Side-chain edits to a minibinder against a bacterial Xcc1710-like domain-containing protein

The site on this bacterial Xcc1710-like domain-containing protein mixes hydrophobic side chains with charged residues and backbone polar groups. A binder has to cover the former without leaving the latter buried and unpaired. Nothing was measured in the laboratory: all structures were predicted, and each effect was judged from the computed interface.

Target sequence: MKLNLDVNPNLNLVTGYGADHLMINKVRHDGNLLVTSDRIVTGWAQGGFDALRPEDFEAVRALAVEIVIIGTGARQRFPRPQIMRPLIDARIGFEVMDFAAACRTYNILASEGRSVAAALLFDPA

Starting binder: MTREERVEAFRRIMEDALEEMERDGLSKESKLFYFEPMKGNARYYRAKYGPEVAREMLEVLRELLREVEESQ

This is the structural model for those sequences.
């Protein structure tokens, strides 16, 4: 999927994606990742959704954003509350949706100047 | 998956999450905080499956939020 967005050199925006990759400002990324307006964290949640642990969301908490958009692949899947405890305890808002919706929602919120991260998971290969 | 199956799956997930949080002793505030962002999920379902599914999912959330609010 290619998104019709202008590249913004001062803001990380999703410009495209597929089943196994994400384009941020037209740069390709192949694994699960965290994205904020000015940061990209790779090597995140390498075991995928089924292997998520609270430590994966400690990494998200460390981004110090106000809201997290969690993209869980082709389908919406909800991490258990015990896995989400780092965000709950820090009162960081989160929303869970499929990958494509997460990319679009992140772009909207980031473009509005919101303090937002995308936590993006691909389906297993 | 039918509309009814989608709403029922959502209900089960939300009920399971509440049971887990109660078993783990989370405060009322933490339980409300977990469910409050699900309003955005209802808008997601409206865009994806239409207003009827979203309305029914909002009803599930309202029931669960009421249960949390009324608990001690």
């Amino acid at each position: 999927m290619k998104l019709n967005l202008d590249v913004n050199p001062n803001l990380n925006l999703v410009t495209g994606y597929g089943a196994d990759h994400l384009m941020i400002n037209k740069v390709r990324h192949d694994g699960n990742l965290l994205v904020t307006s000015d940061r990209i964290v790779t090597g995140w949640a390498q075991g995928g959704f089924d292997a998520l642990r609270p430590e994966d969301f400690e990494a998200v908490r460390a981004l110090a954003v106000e809201i997290v958009i969690i993209g869980t692949g082709a389908r919406q899947r909800f991490p258990r509350p015990q896995i989400m405890r780092p965000l709950i305890d820090a009162r960081i808002g989160f929303e869970v949706m499929d990958f494509a919706a997460a990319c679009r929602t992140y772009n909207i919120l980031a473009s509005e100047g919101r303090s937002v991260a995308a936590a993006l998971l691909f389906d297993p290969a | 998956m039918t509309r009814e199956e989608r709403v029922e799956a959502f209900r089960r997930i939300m009920e399971d999450a509440l049971e887990e949080m109660e078993r783990d002793g989370l405060s009322k505030e933490s339980k409300l905080f977990y469910f409050e962002p699900m309003k955005g999920n209802a808008r997601y379902y409206r865009a994806k499956y239409g207003p009827e599914v979203a309305r029914e999912m909002l009803e599930v959330l309202r029931e669960l939020l009421r249960e949390v609010e009324e608990s001690q």

Each round edited the working design, the best so far, which was initially this 72-residue binder. In what follows, residues numbered above 72 belong to the target and the rest to the binder.

1. F33M replaced a ring that lay against target I88, R91, I92 and G93. Essentially no effect on affinity was expected, and the edit was not kept. Methionine retained R91 and I92, suggesting that a flexible hydrophobic chain could stand in for the ring.

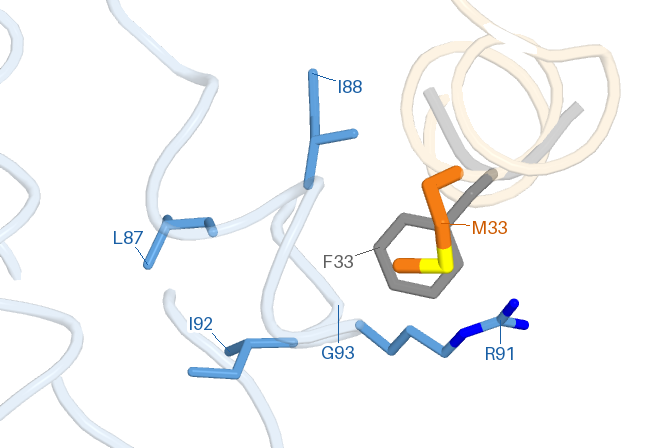
F33M near target I88, R91, I92 and G93, with the old side chain gray, the new one orange and target residues blue. Each close-up shows one of several predicted models, with close polar atoms joined by dashes; the text goes by what most predictions agree on, which may be fewer bonds.

2. F10V, E20L, E29Y and Y34L were combined. F10 had touched target F78, E20 had formed a salt bridge with R80, E29 had grazed R91, and Y34 had hydrogen-bonded to the P79 backbone amid P81, I88 and F94. The modelled interface was plausibly far less stable. No reliable pose emerged, perhaps because polar anchors and aromatic bulk were removed together.

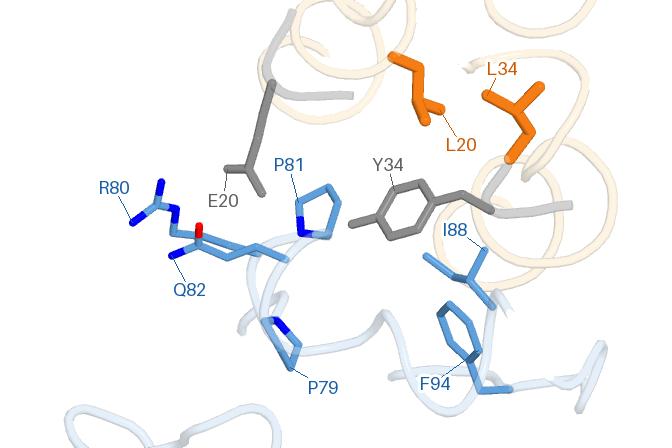
E20L and Y34L overlaid on the earlier pose, near target P79, R80, P81 and F94.

3. F33D put a carboxylate where the ring had covered target I88 and R91 through G93. Predicted binding dropped. D33 formed a salt bridge with R91 but left the other residues, and binder S30 lost its hydrogen bond to R91. The charge pair apparently could not replace hydrophobic cover.

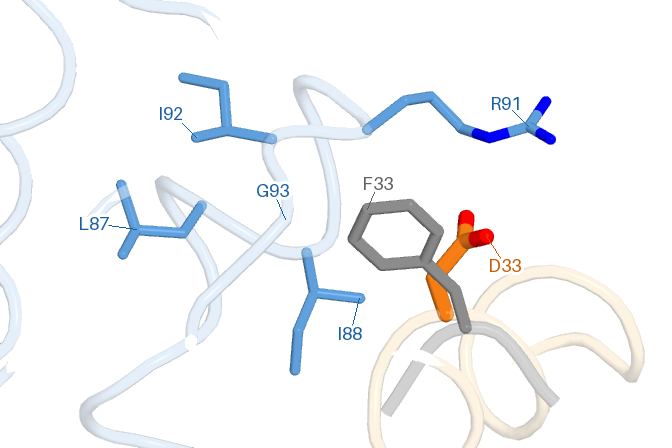
F33D beside target I88, R91, I92 and G93.

4. I13V, L26D, F33I and M38E altered contacts with target F78 (from I13 and M38), R85 (from L26) and the I88 patch (from F33). The variant showed greatly reduced predicted binding and could not be placed reliably. A charge beside F78 may have been costly, although no edit was isolated.

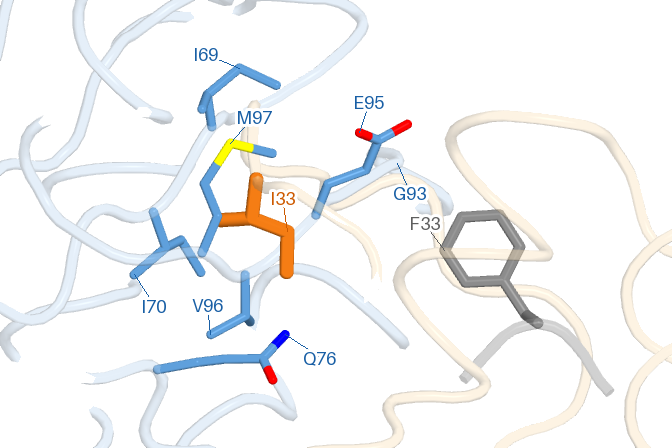
F33I overlaid on the earlier pose, with target G93, E95, V96 and M97.

5. D24E, P37D, N41R and K48R came together. D24 had lacked steady contact, P37 and N41 had skimmed the target strand around E95, and K48 had paired with D98. Modelled binding got far worse. D37 hydrogen-bonded to the F94 backbone and R41 to Q76, but the D98 salt bridge and the bond from Y34 to P79 disappeared. Those losses may have outweighed the gains.

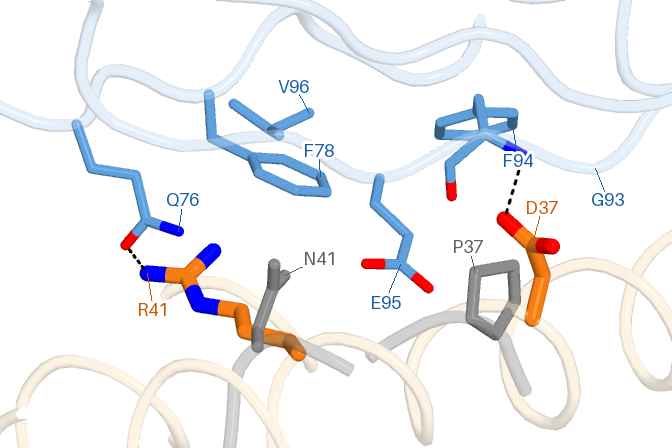
N41R and P37D near target Q76, F78, G93 and F94.

6. Y45Q replaced a tyrosine that only brushed target Q76. Relative to the working design, it was predicted to be about neutral for binding, and was not kept. Q45 made no lasting contact, so the ring had probably contributed little.

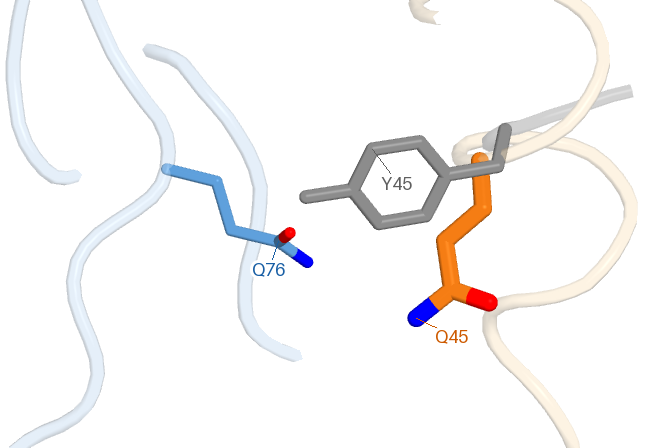
Y45Q beside target Q76.

7. E20Q, Y34F, Y44N and Y45E changed the partners of target R80, P79, D98 and, marginally, Q76. Y44 had also rested against Q76, M97 and A101. The expected effect on affinity was detrimental. E45 gained a hydrogen bond to Q76, but the R80 salt bridge, the bonds to P79 and D98, and most packing at position 44 were lost, probably the greater cost.

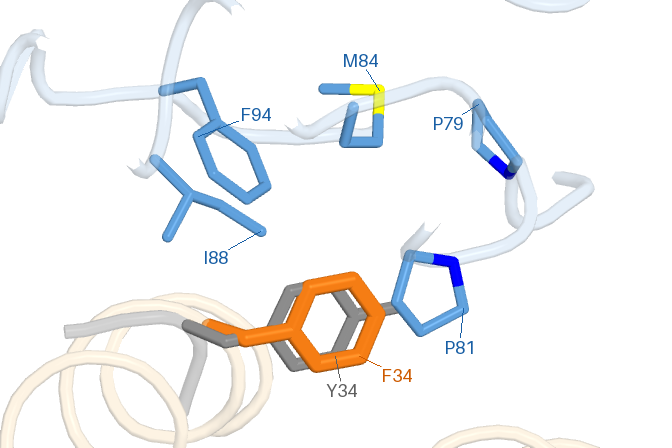
Y34F among target P79, P81, I88 and F94.

8. E20S, F33H, P37I and N41V replaced the partner of target R80, the ring on I88 and two residues skimming the strand. The computed interface was plausibly much less stable. Without a dependable pose, contacts could not explain the result.

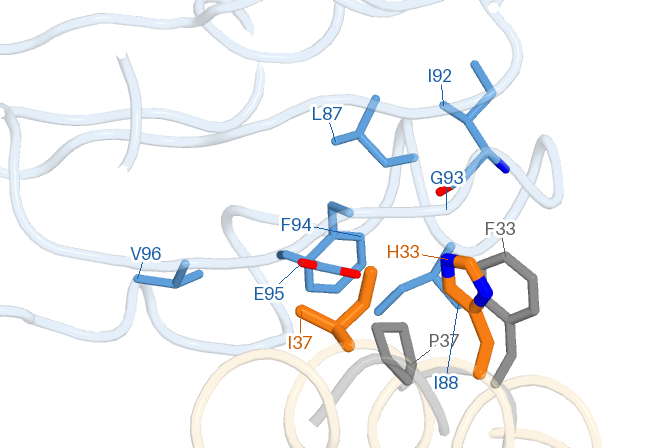
F33H and P37I overlaid on the earlier pose, near target I88, G93 and F94.

9. Y45N placed a short amide where tyrosine brushed target Q76. Predicted binding rose, and the edit entered the working design. Both N45 and binder Y49 hydrogen-bonded to Q76, while P37 settled against G93 and N41 against E95. Since glutamine had been neutral, the amide's reach probably mattered.

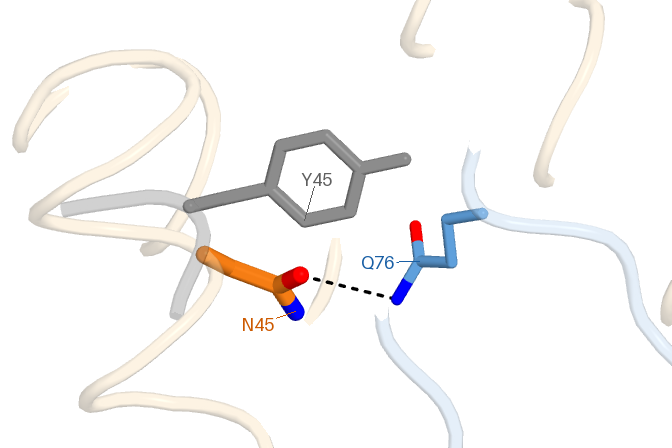
Y45N beside target Q76.

10. F10L, Y34R, Y49R and A54T altered a contact with target F78, the hydrogen bonds to P79 and Q76, and an alanine without steady contact. The variant showed sharply reduced predicted binding and no trustworthy pose. Arginine may have been ill suited to the hydrophobic surroundings of position 34, though the other edits could share the blame.

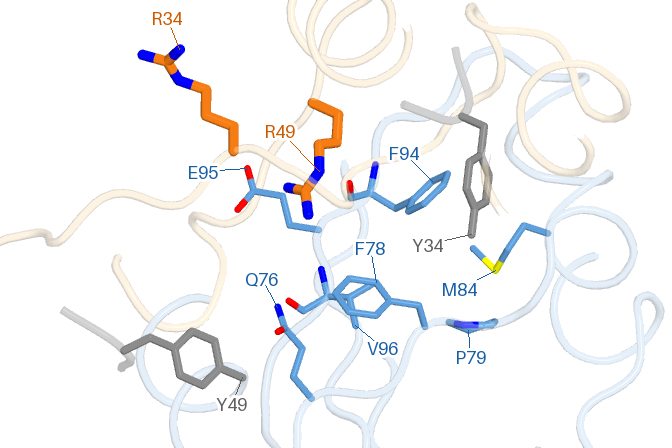
Y34R and Y49R overlaid on the earlier pose, near target Q76, P79 and F94.

11. M38V shortened a side chain spanning target F78 and F94. Modelled binding got worse. Valine kept F78 but lost F94, and binder N41 left E95. The branched residue was probably too short to fill the same space.

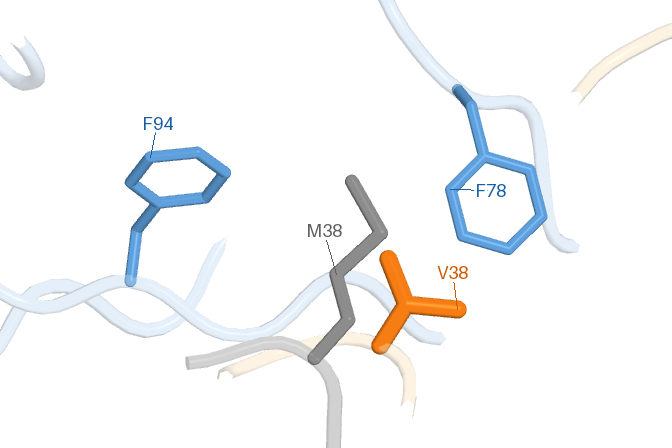
M38V with target F78 and F94.

12. A17I, S30Y, M38V and Y44R were combined. A17 had touched target P81, S30 had grazed I88, D89 and R91, M38 had spanned F78 and F94, and Y44 had hydrogen-bonded to D98. The set was predicted to benefit binding, and all four edits were carried forward. I17 reached F78 as well as P81, Y30 lay against I88 and hydrogen-bonded to the P81 and R85 backbones, and R44 paired with E95. Because M38V alone had been unfavorable, the larger residues at 17 and 30 plausibly compensated.

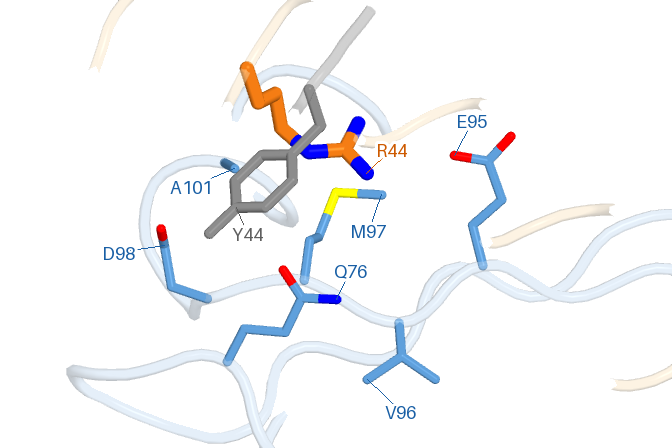
Y44R near target E95, M97 and D98.

13. A9R, P37N, A42G and R44Y changed two alanines without steady contacts, a proline skimming target F94 and E95, and the arginine paired with E95. The expected effect on affinity was beneficial, and this became the working design. N37 hydrogen-bonded to the F94 backbone, while Y44 regained its D98 bond and its packing on Q76 and A101. R9 and G42 made no steady contact, so positions 37 and 44 were the likelier contributors, though neither was isolated.

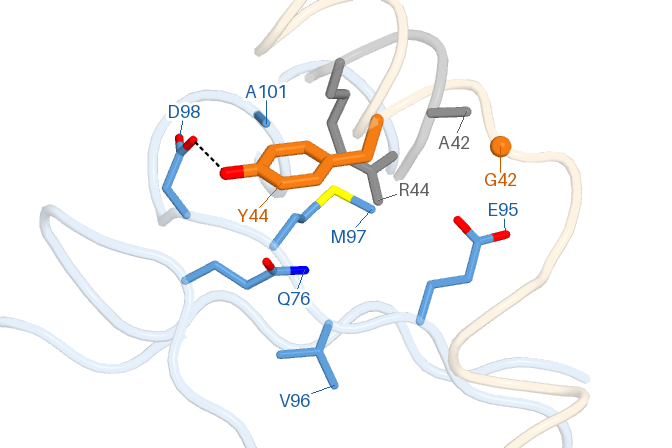
R44Y and A42G with target Q76, M97, D98 and A101.

14. I17W, Y30I, N37S and K48Q altered the packing on target F78 and P81, the backbone bonds to P81, R85 and F94, and the D98 salt bridge. The modelled interface was plausibly far less stable. No credible pose was found, possibly reflecting both crowding by tryptophan and lost polar anchors.

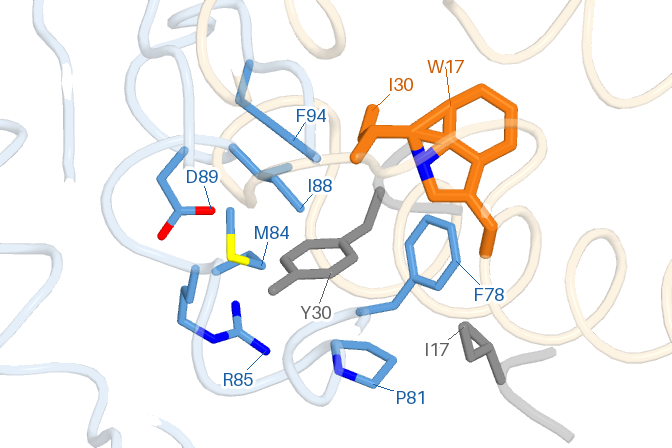
Y30I and I17W overlaid on the earlier pose, near target F78, P81, R85 and I88.

15. E20Y, L26H, Y30N and Y34M replaced the partners of target R80 and Q82 and both tyrosines bonded to the backbone between P79 and R85. Predicted binding dropped steeply, leaving the pose uncertain. Losing both tyrosines was a plausible but unproven cause.

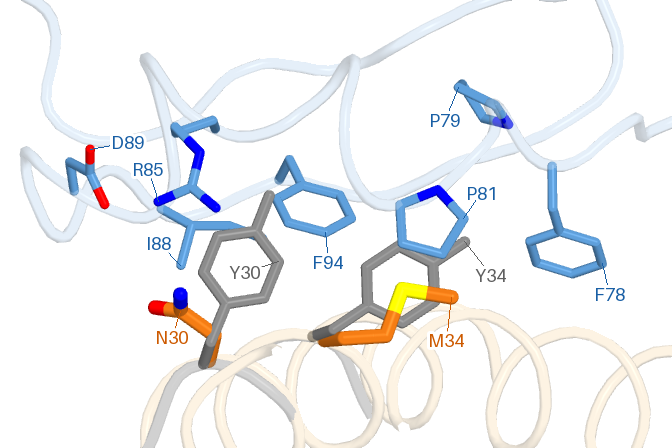
Y34M and Y30N overlaid on the earlier pose, near target P79, P81, R85 and I88.

16. F33M, N37Q, V38W and R43M changed residues on the target's I88 patch, F94 backbone and F78, plus an arginine without steady contact. The variant showed reduced predicted binding. M33 kept only I88, Q37 bonded to the backbone of I92 instead of F94, and W38 reached V96, while I17 left F78 and Y34 left F94. The larger residues at 37 and 38 may have displaced their neighbors.

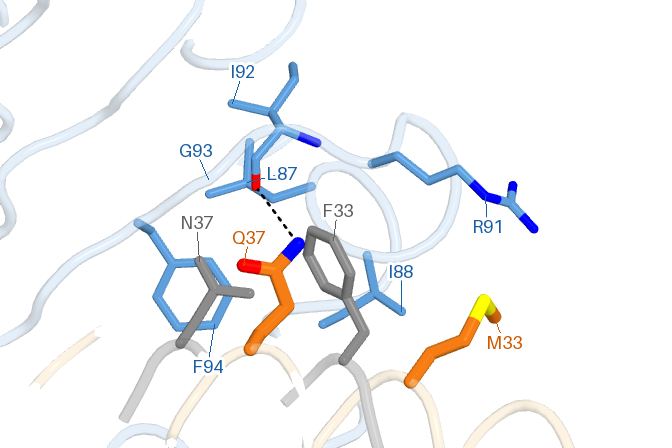
N37Q and F33M near target I88, I92 and F94.

17. M21Y enlarged a residue resting on target P81. Modelled binding got far worse, with no reliable pose, and the working design stood. The space beside P81 probably accommodated flexible methionine but not a rigid phenol.

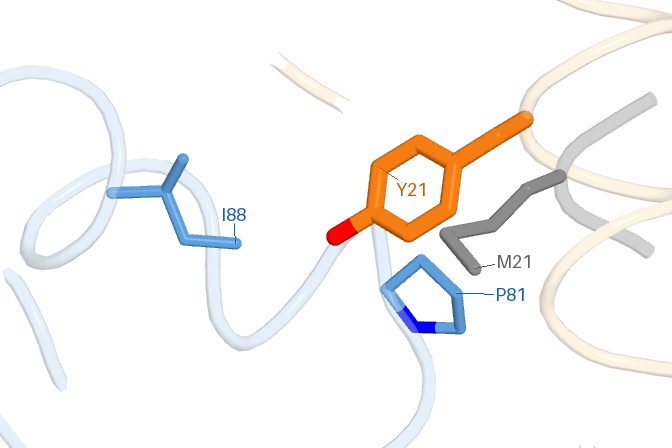
M21Y overlaid on the earlier pose, with target P81 and I88.

The best design came from round 13 and carried A9R, A17I, S30Y, P37N, M38V, A42G and Y45N, with Y44 restored. Its interface was confidently modelled, and its predicted binding was far better than at the start.

Final binder: MTREERVERFRRIMEDILEEMERDGLSKEYKLFYFENVKGNGRYNRAKYGPEVAREMLEVLRELLREVEESQ

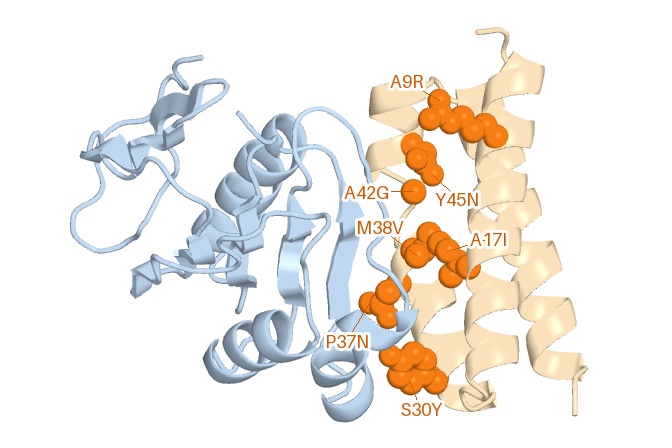
The final complex, with the target pale blue, the binder pale orange and side chains that differ from the start as orange spheres.

Overall, the predictions favored hydrophobic cover of target F78 and P81 by binder F10, I13, M14, I17, M21 and position 38, where methionine outperformed valine in the only direct comparison. Beside target I88 and I92, position 33 suited phenylalanine or, in the starting design, methionine. They also favored side chains that both pack and hydrogen-bond to the target backbone: Y30 to P81 and R85, Y34 to P79, and N37 to F94. Around these, E20 paired with target R80, Y44 and K48 held D98, and the short amide of N45 met Q76.

The predictions disfavored aspartate at 33 and tyrosine at 21. On the weaker evidence of combined edits, they also argued against charges at 34 or 38, tryptophan at 17 or 38, and giving up the backbone-bonded tyrosines or the flanking salt bridges.